User: The target is a bacterial (2Fe-2S) ferredoxin domain-containing protein.

Target sequence: MSVQFCIGGCCTRAGAREAYEALLDSLKEAGALGKVSVVPVDCVDMCSDAPVLRQLPDRKWARRVSPAWAARLGRDLAKDRRAR

Starting binder: MSARARELIRMLLKYPEFKRYIAENMVANMSDEEAIEAYEEVRRLLRESRRRGFSRDQITALNYALRVLERRVREIRRRQ

Predicted structure:
């Protein structure tokens, strides 16, 4: 499982730092840090929709990702990896 | 050098302020072979840091990653 998370300059200005950290903190708390790869990526030209992430192999970007949403995603991803 | 080791180094140099999150997640997702290779490459870069002109933050990030990799490599070698 790979998640691409934009932490480029415009995404960081839109709050990507907090959301990126929340996602990784939730994975660490759930013991899934080595089971879900979160790949930081450079700007993907979606600044008006930042922060953005996508879950590969899905190519559709989740937009306006909040820290709370990212933390929930991390818990859900960890649950899937542990259950499956 | 593996693609994953190259990507770790690239991201640590580009975003040294995220060193903890980048290193911990990426190293945890490496194979044993990838981790050993990344460890050796980070060591090499740190020895060359003055010549390469790395900033203080970049050196701190590489040193942090080296500590994470050292723990991982120590575990690998204990299993062998």
């Amino acid at each position: 499982m790979s998640v691409q998370f934009c932490i480029g300059g415009c995404c960081t200005r839109a709050g990507a730092r907090e959301a990126y950290e929340a996602l990784l903190d939730s994975l660490k708390e759930a013991g899934a840090l080595g089971k879900v790869s979160v790949v930081p990526v450079d700007c993907v030209d979606m600044c008006s929709d930042a922060p953005v992430l996508r879950q590969l192999p899905d190519r559709k970007w989740a937009r306006r990702v909040s820290p709370a949403w990212a933390a929930r995603l991390g818990r859900d991803l960890a649950k899937d990896r542990r259950a499956r | 050098m593996s693609a994953r080791a190259r990507e770790l180094i690239r991201m640590l140099l580009k975003y040294p302020e995220f060193k903890r999150y980048i290193a911990e997640n990426m190293v945890a997702n490496m194979s044993d072979e990838e981790a050993i290779e990344a460890y050796e490459e980070v060591r090499r870069l740190l020895r060359e840091s003055r010549r390469r002109g790395f900033s203080r933050d970049q050196i701190t990030a590489l040193n942090y990653a080296l500590r994470v990799l050292e723990r991982r490599v120590r575990e690998i070698r204990r299993r062998q």

Advisor: All structures and binding outcomes here are predicted rather than measured.

User: What does M11F+F18E do to the binder?

Advisor: The predicted effect is negative. In the parent, M11 on helix 1 rests on target P40, and F18 on helix 2 lies against target I7, R17 and Y20. The mutant has no reliable placement, perhaps because glutamate brings charge where a ring supplied nonpolar packing.

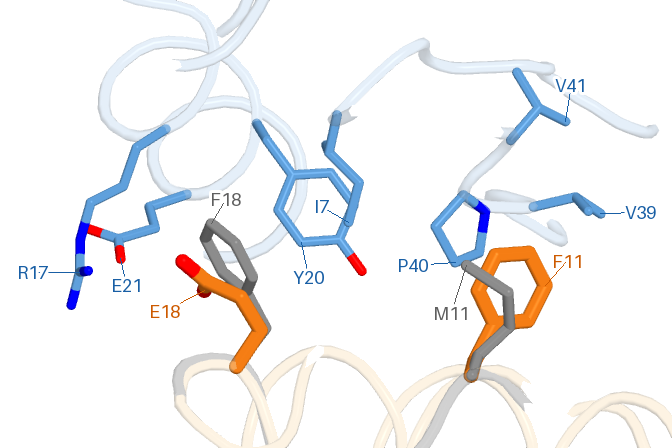
M11F+F18E laid onto the parent's pose near target I7, R17, Y20 and P40, with old side chains gray, new ones orange and target residues blue. Each close-up shows one of several predicted models, with close polar atoms joined by dashes; the description keeps to bonds found in a majority of the models.

User: And Y15V+N25V?

Advisor: It is predicted to bind more weakly. The parent's loop residue Y15 hydrogen-bonds to target D42, and its N25 to the backbone of target L33, V36 and V38. Valine side chains cannot make these bonds, which may explain the uncertain docking.

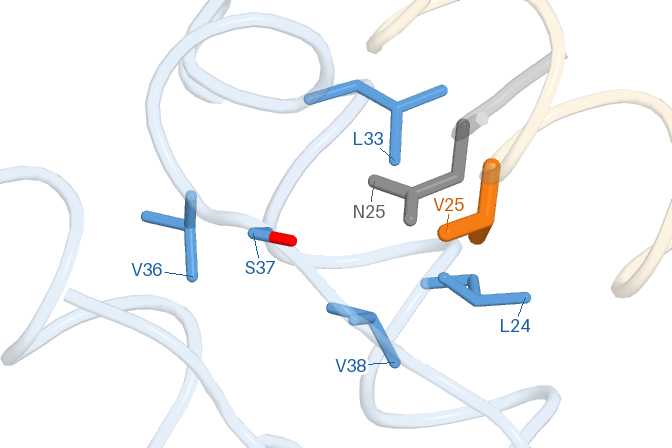
N25V near target L24, L33, V36 and V38.

User: What about A28N+N29Q?

Advisor: The predicted effect is negative, with no dependable pose. Binder A28 touches target L33, while binder N29 bonds to the backbone of target L33 and V36. Longer side chains may not suit this close approach.

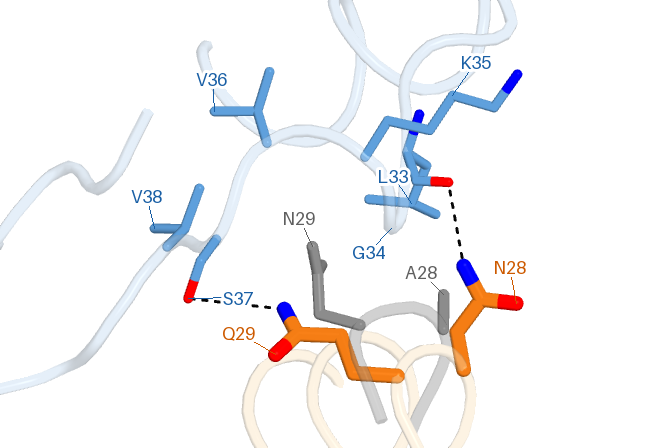
A28N+N29Q beside target L33 through V38.

User: How does K14F+Y15F fare?

Advisor: Weaker binding is predicted, and the complex is poorly defined. Target D42 has a salt bridge with the parent's K14 and a hydrogen bond with its Y15. Phenylalanine supplies neither charge nor hydroxyl, plausibly costing that acid its partners.

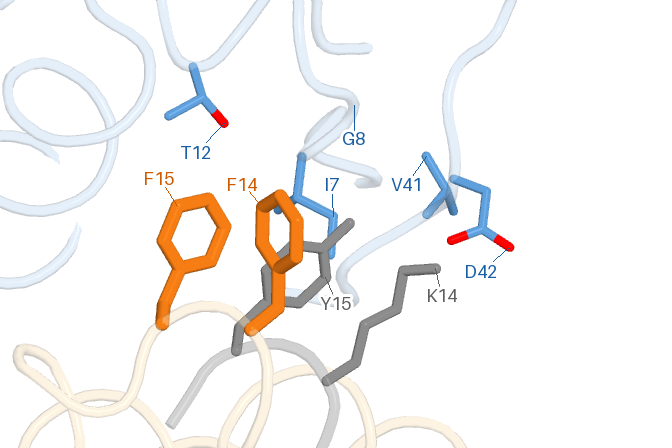
K14F+Y15F near target I7, G8 and D42.

User: Y21L+S49A?

Advisor: This mutant is predicted to bind more weakly and cannot be placed reliably. Binder Y21 lies along target Y20, E21 and L24 and hydrogen-bonds to D25, which leucine cannot do. Binder S49, on helix 3, has no stable contact, making Y21L the likelier cause.

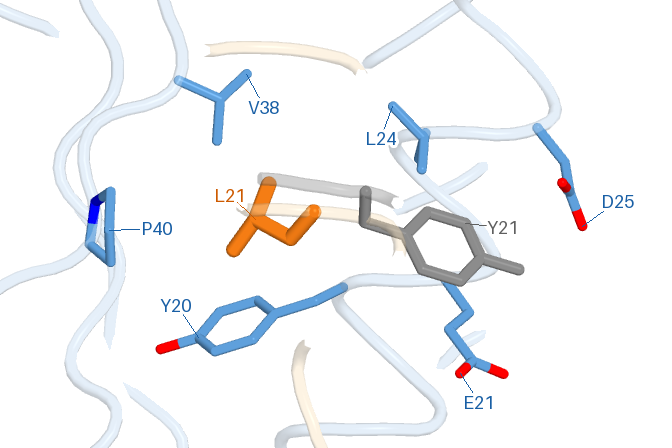
Y21L by target Y20, E21, L24 and D25.

User: What happens with Y15H+N25I?

Advisor: The predicted effect is negative, and the pose is unresolved. Isoleucine cannot replace binder N25's bonds to the target backbone, and histidine may fall short of target D42.

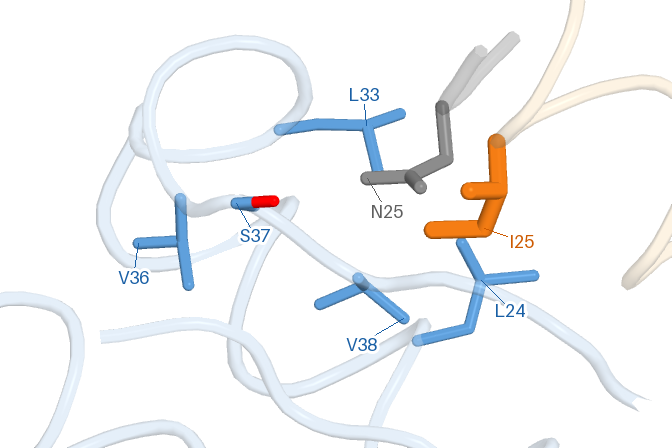
N25I near target L24, L33, V36 and V38.

User: And K14H+F18Y?

Advisor: Binding is predicted to weaken. Mostly neutral histidine is a poor substitute for binder K14 in the salt bridge to target D42. Without a trustworthy pose, the new tyrosine's role is unclear. The starting design remains the parent.

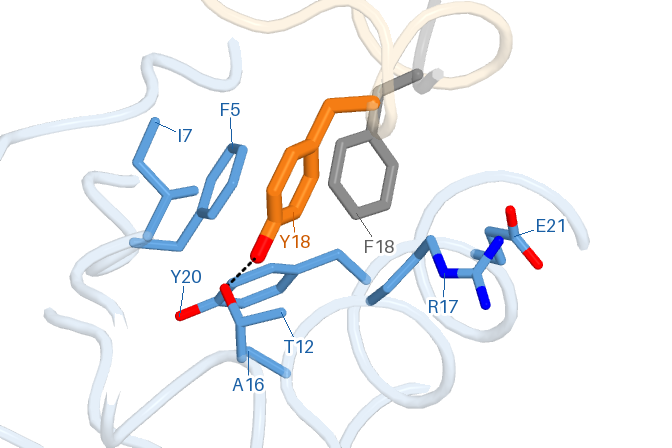
F18Y among target I7, T12, R17 and Y20.

User: What about E7R+F18Y?

Advisor: It is predicted to bind much more tightly and becomes the parent. Binder E7 only grazes target P40, whereas R7 bonds to that residue's backbone and leans on target V39. Binder Y18 keeps the ring's packing and adds a hydrogen bond to target T12. Binder E17 also gains a backbone hydrogen bond with target R17, and binder I22 meets target P40. Since F18Y also appears in the previous mutant, its accompanying edit seems to matter.

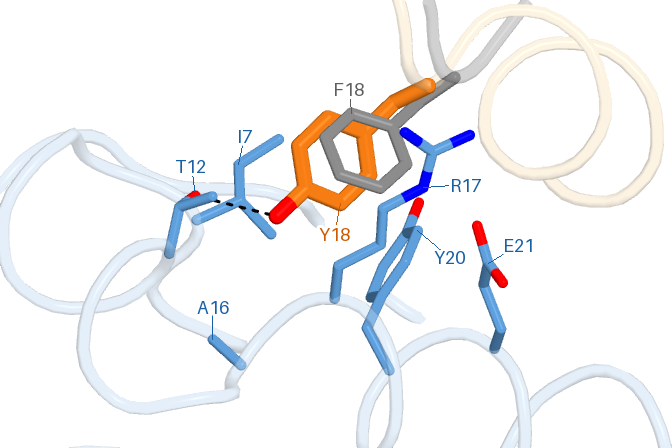
F18Y with target I7, T12, R17 and Y20.

User: How does Y18F+Y21F compare?

Advisor: The predicted effect is strongly negative, with no convincing docking. Both rings remain but lose the hydroxyls that bond to target T12 and D25, suggesting that at least one of those bonds is important.

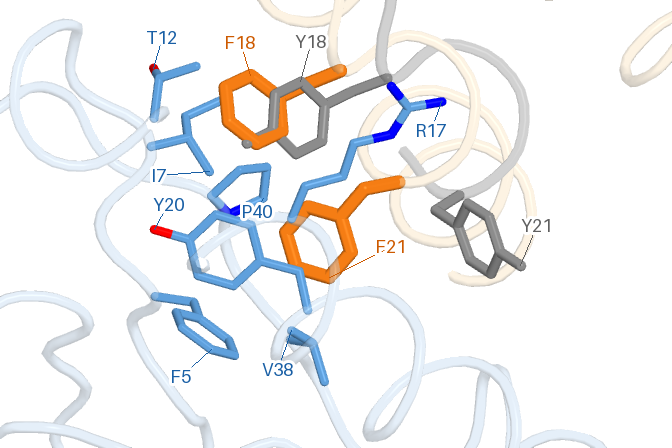
Y18F+Y21F near target I7, T12, R17 and Y20.

User: Y15E+E24N?

Advisor: Much weaker binding is predicted, and the placement is uncertain. The parent's Y15 touches target I7 and G8 and bonds to D42, which glutamate might repel. Asparagine also lacks the charge for binder E24's salt bridge to target K28.

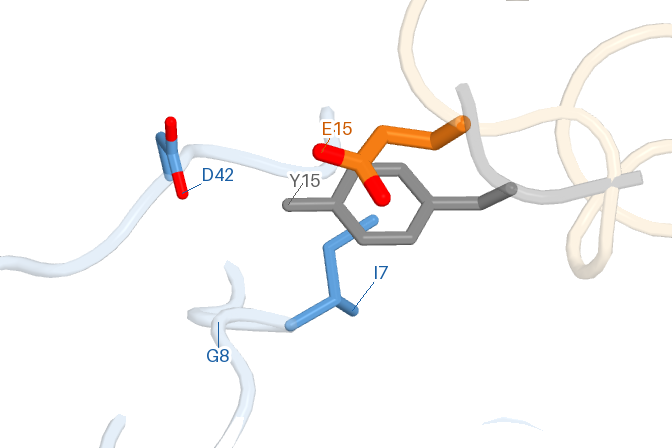
Y15E beside target I7, G8 and D42.

User: What does E24D+N25Y do?

Advisor: Its predicted effect is strongly negative, and no clear pose emerges. Aspartate keeps the charge but has less reach toward target K28. Tyrosine is probably too bulky where binder N25 bonds to the target backbone.

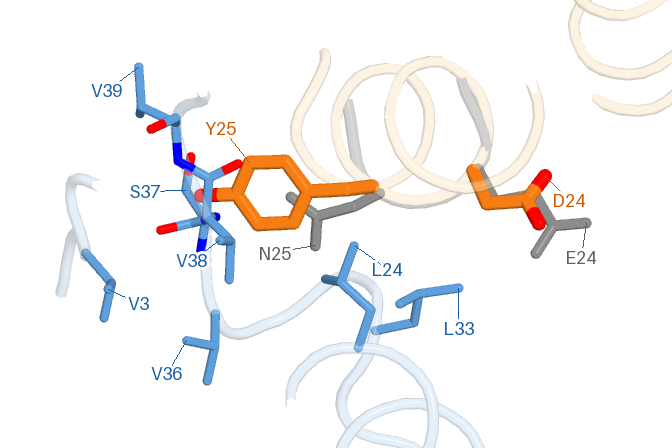
E24D+N25Y laid onto the parent's pose near target L24, L33, V36 and V38.

User: And Y18R+A28L?

Advisor: This one is predicted to bind far more weakly, without a settled pose. Arginine replaces the binder's aromatic ring with positive charge near target R17, while leucine may crowd target L33, where alanine fits.

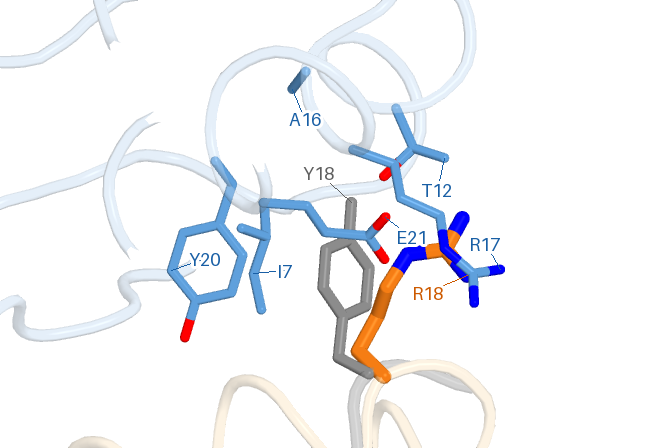
Y18R laid onto the parent's pose near target I7, T12, R17 and Y20.

User: What about L8Y+I22M?

Advisor: The predicted effect is positive, making this the parent. Binder L8 has no lasting contact, but Y8 hydrogen-bonds to target S37 and the V38 backbone and touches P40. Binder M22 retains contact with target P40 and adds a backbone hydrogen bond with target Y20, though binder Y21 stops touching that residue. Binder M11 also reaches target I7 and D42, and binder Y18 bonds to target R17's backbone. The broader interface may explain the gain, but neither edit is isolated.

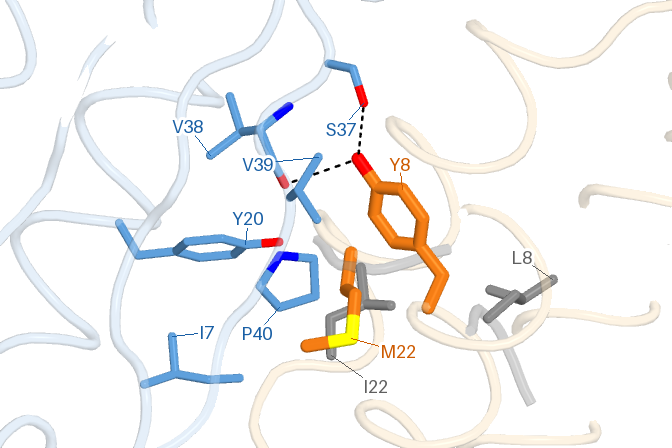
L8Y+I22M near target Y20, S37, V38 and P40.

User: How does E17F+Y21I fare?

Advisor: It is predicted to bind much more weakly. Binder F17 sits more fully against target T12 and R17 than glutamate does, but binder I21, touching target Y20 and L24, loses the bond to D25. Binder Y8's bond to target S37 also disappears. The new packing apparently cannot compensate.

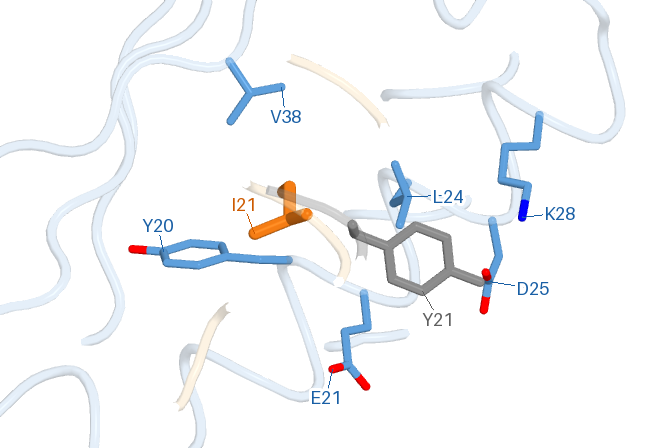
Y21I by target Y20, E21, L24 and D25.

User: R7H+K19A?

Advisor: Tighter binding is predicted, so both edits carry forward. In the parent, R7 now only brushes target V39, P40 and V41, whereas H7 hydrogen-bonds to the P40 backbone. Binder R10 regains a salt bridge to target D42, and target Y20 recovers contact with binder Y21 while losing its bond with binder M22. Binder position 19 has no steady contact either way, so any contribution is probably indirect.

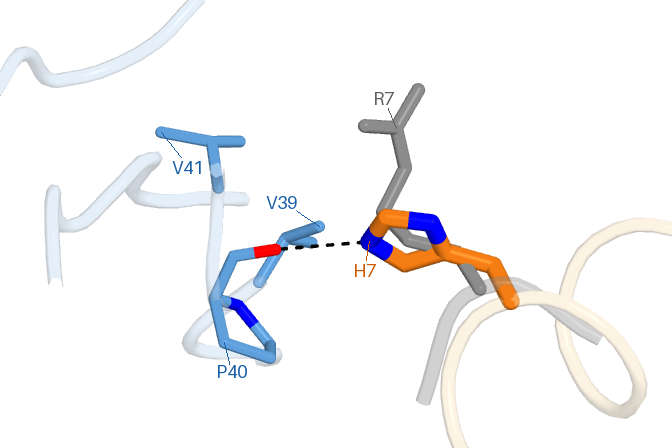
R7H beside target V39, P40 and V41.

User: What does E17F+Y21I do on this parent?

Advisor: The predicted effect is negative. Binder F17 keeps the backbone bond with target R17, but binder I21 again cannot bond to target D25. Despite added packing along helix 2, binder Y8 loses its hold on target S37, V38 and P40, hinting that the binder shifts.

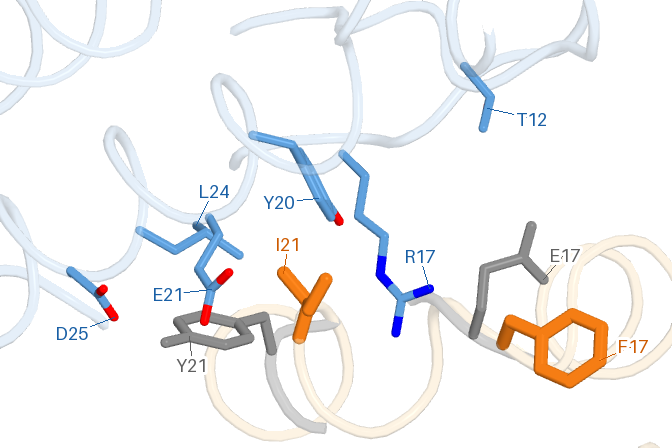
E17F+Y21I near target T12, R17, Y20 and D25.

User: And Y18V+E24M?

Advisor: Binding is predicted to weaken sharply. Binder V18 still touches target R17 and Y20 but loses target I7 and the tyrosine's hydrogen bonds. Uncharged binder M24 merely skims target K28 and L33, with no salt bridge. Either loss could contribute.

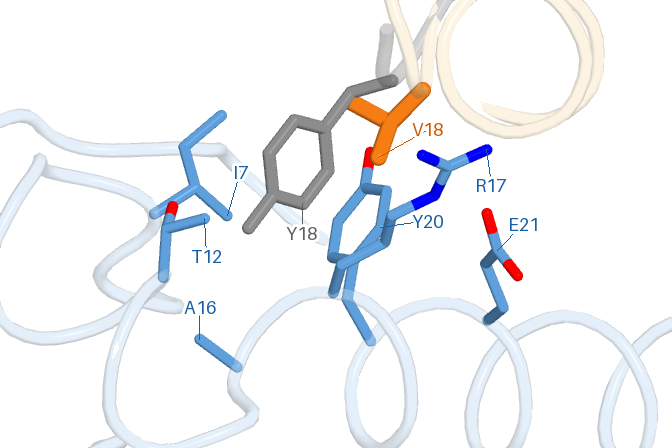
Y18V among target I7, T12, R17 and Y20.

User: What about Y8W+Y18K?

Advisor: The predicted effect is strongly negative. Binder W8 still meets target P40, and binder K18 lies against target I7, R17 and Y20, but both tyrosines' hydrogen bonds vanish, as does binder Y21's bond to target D25. Packing alone seems insufficient.

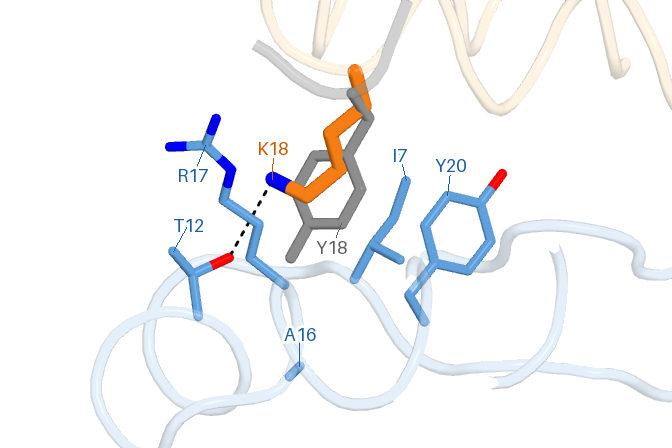
Y18K near target I7, T12, R17 and Y20.

User: Y18M+E24I?

Advisor: The mutant is predicted to bind far more weakly. Binder M18 preserves the packing but not the bonds to target T12 and the R17 backbone. Binder I24 cannot pair with target K28, and binder R10 loses its bridge to target D42, again pointing to missing polar contacts.

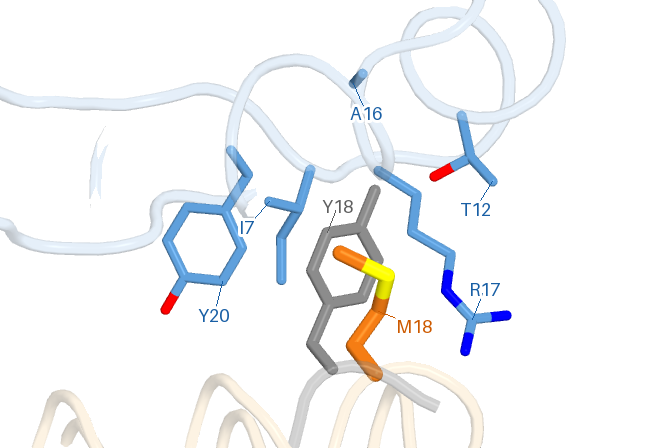
Y18M with target I7, T12, R17 and Y20.

User: Which design is best overall?

Advisor: The last parent, which carries E7H+L8Y+F18Y+K19A+I22M relative to the start. It is predicted to bind much more tightly than the starting design, with a confidently modelled interface.

Final binder: MSARARHYIRMLLKYPEYARYMAENMVANMSDEEAIEAYEEVRRLLRESRRRGFSRDQITALNYALRVLERRVREIRRRQ

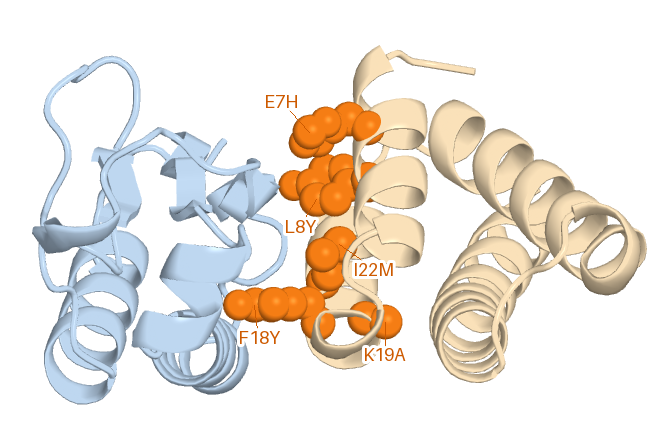
The final complex, with the target pale blue, the binder pale orange and side chains that differ from the start as orange spheres.

User: What does this target want from a binder?

Advisor: The predictions favor side chains that both pack and hydrogen-bond, though paired edits leave individual contributions inferred. Tyrosine suits binder positions 8, 15, 18 and 21, reaching target S37, D42, T12 and D25 respectively.

The target's exposed backbone pairs with compact polar residues: binder H7, N25 and N29. Binder M11 and M22 provide nonpolar cover for target P40, and the binder's small A28 fits against target L33. Charges match too, with binder R10 and K14 facing target D42 and binder E24 facing target K28.

The predictions disfavor stripping the tyrosine hydroxyls, putting charge at binder positions 15 or 18, swapping the asparagines for larger or nonpolar residues, enlarging binder A28, and neutralizing binder K14 or E24.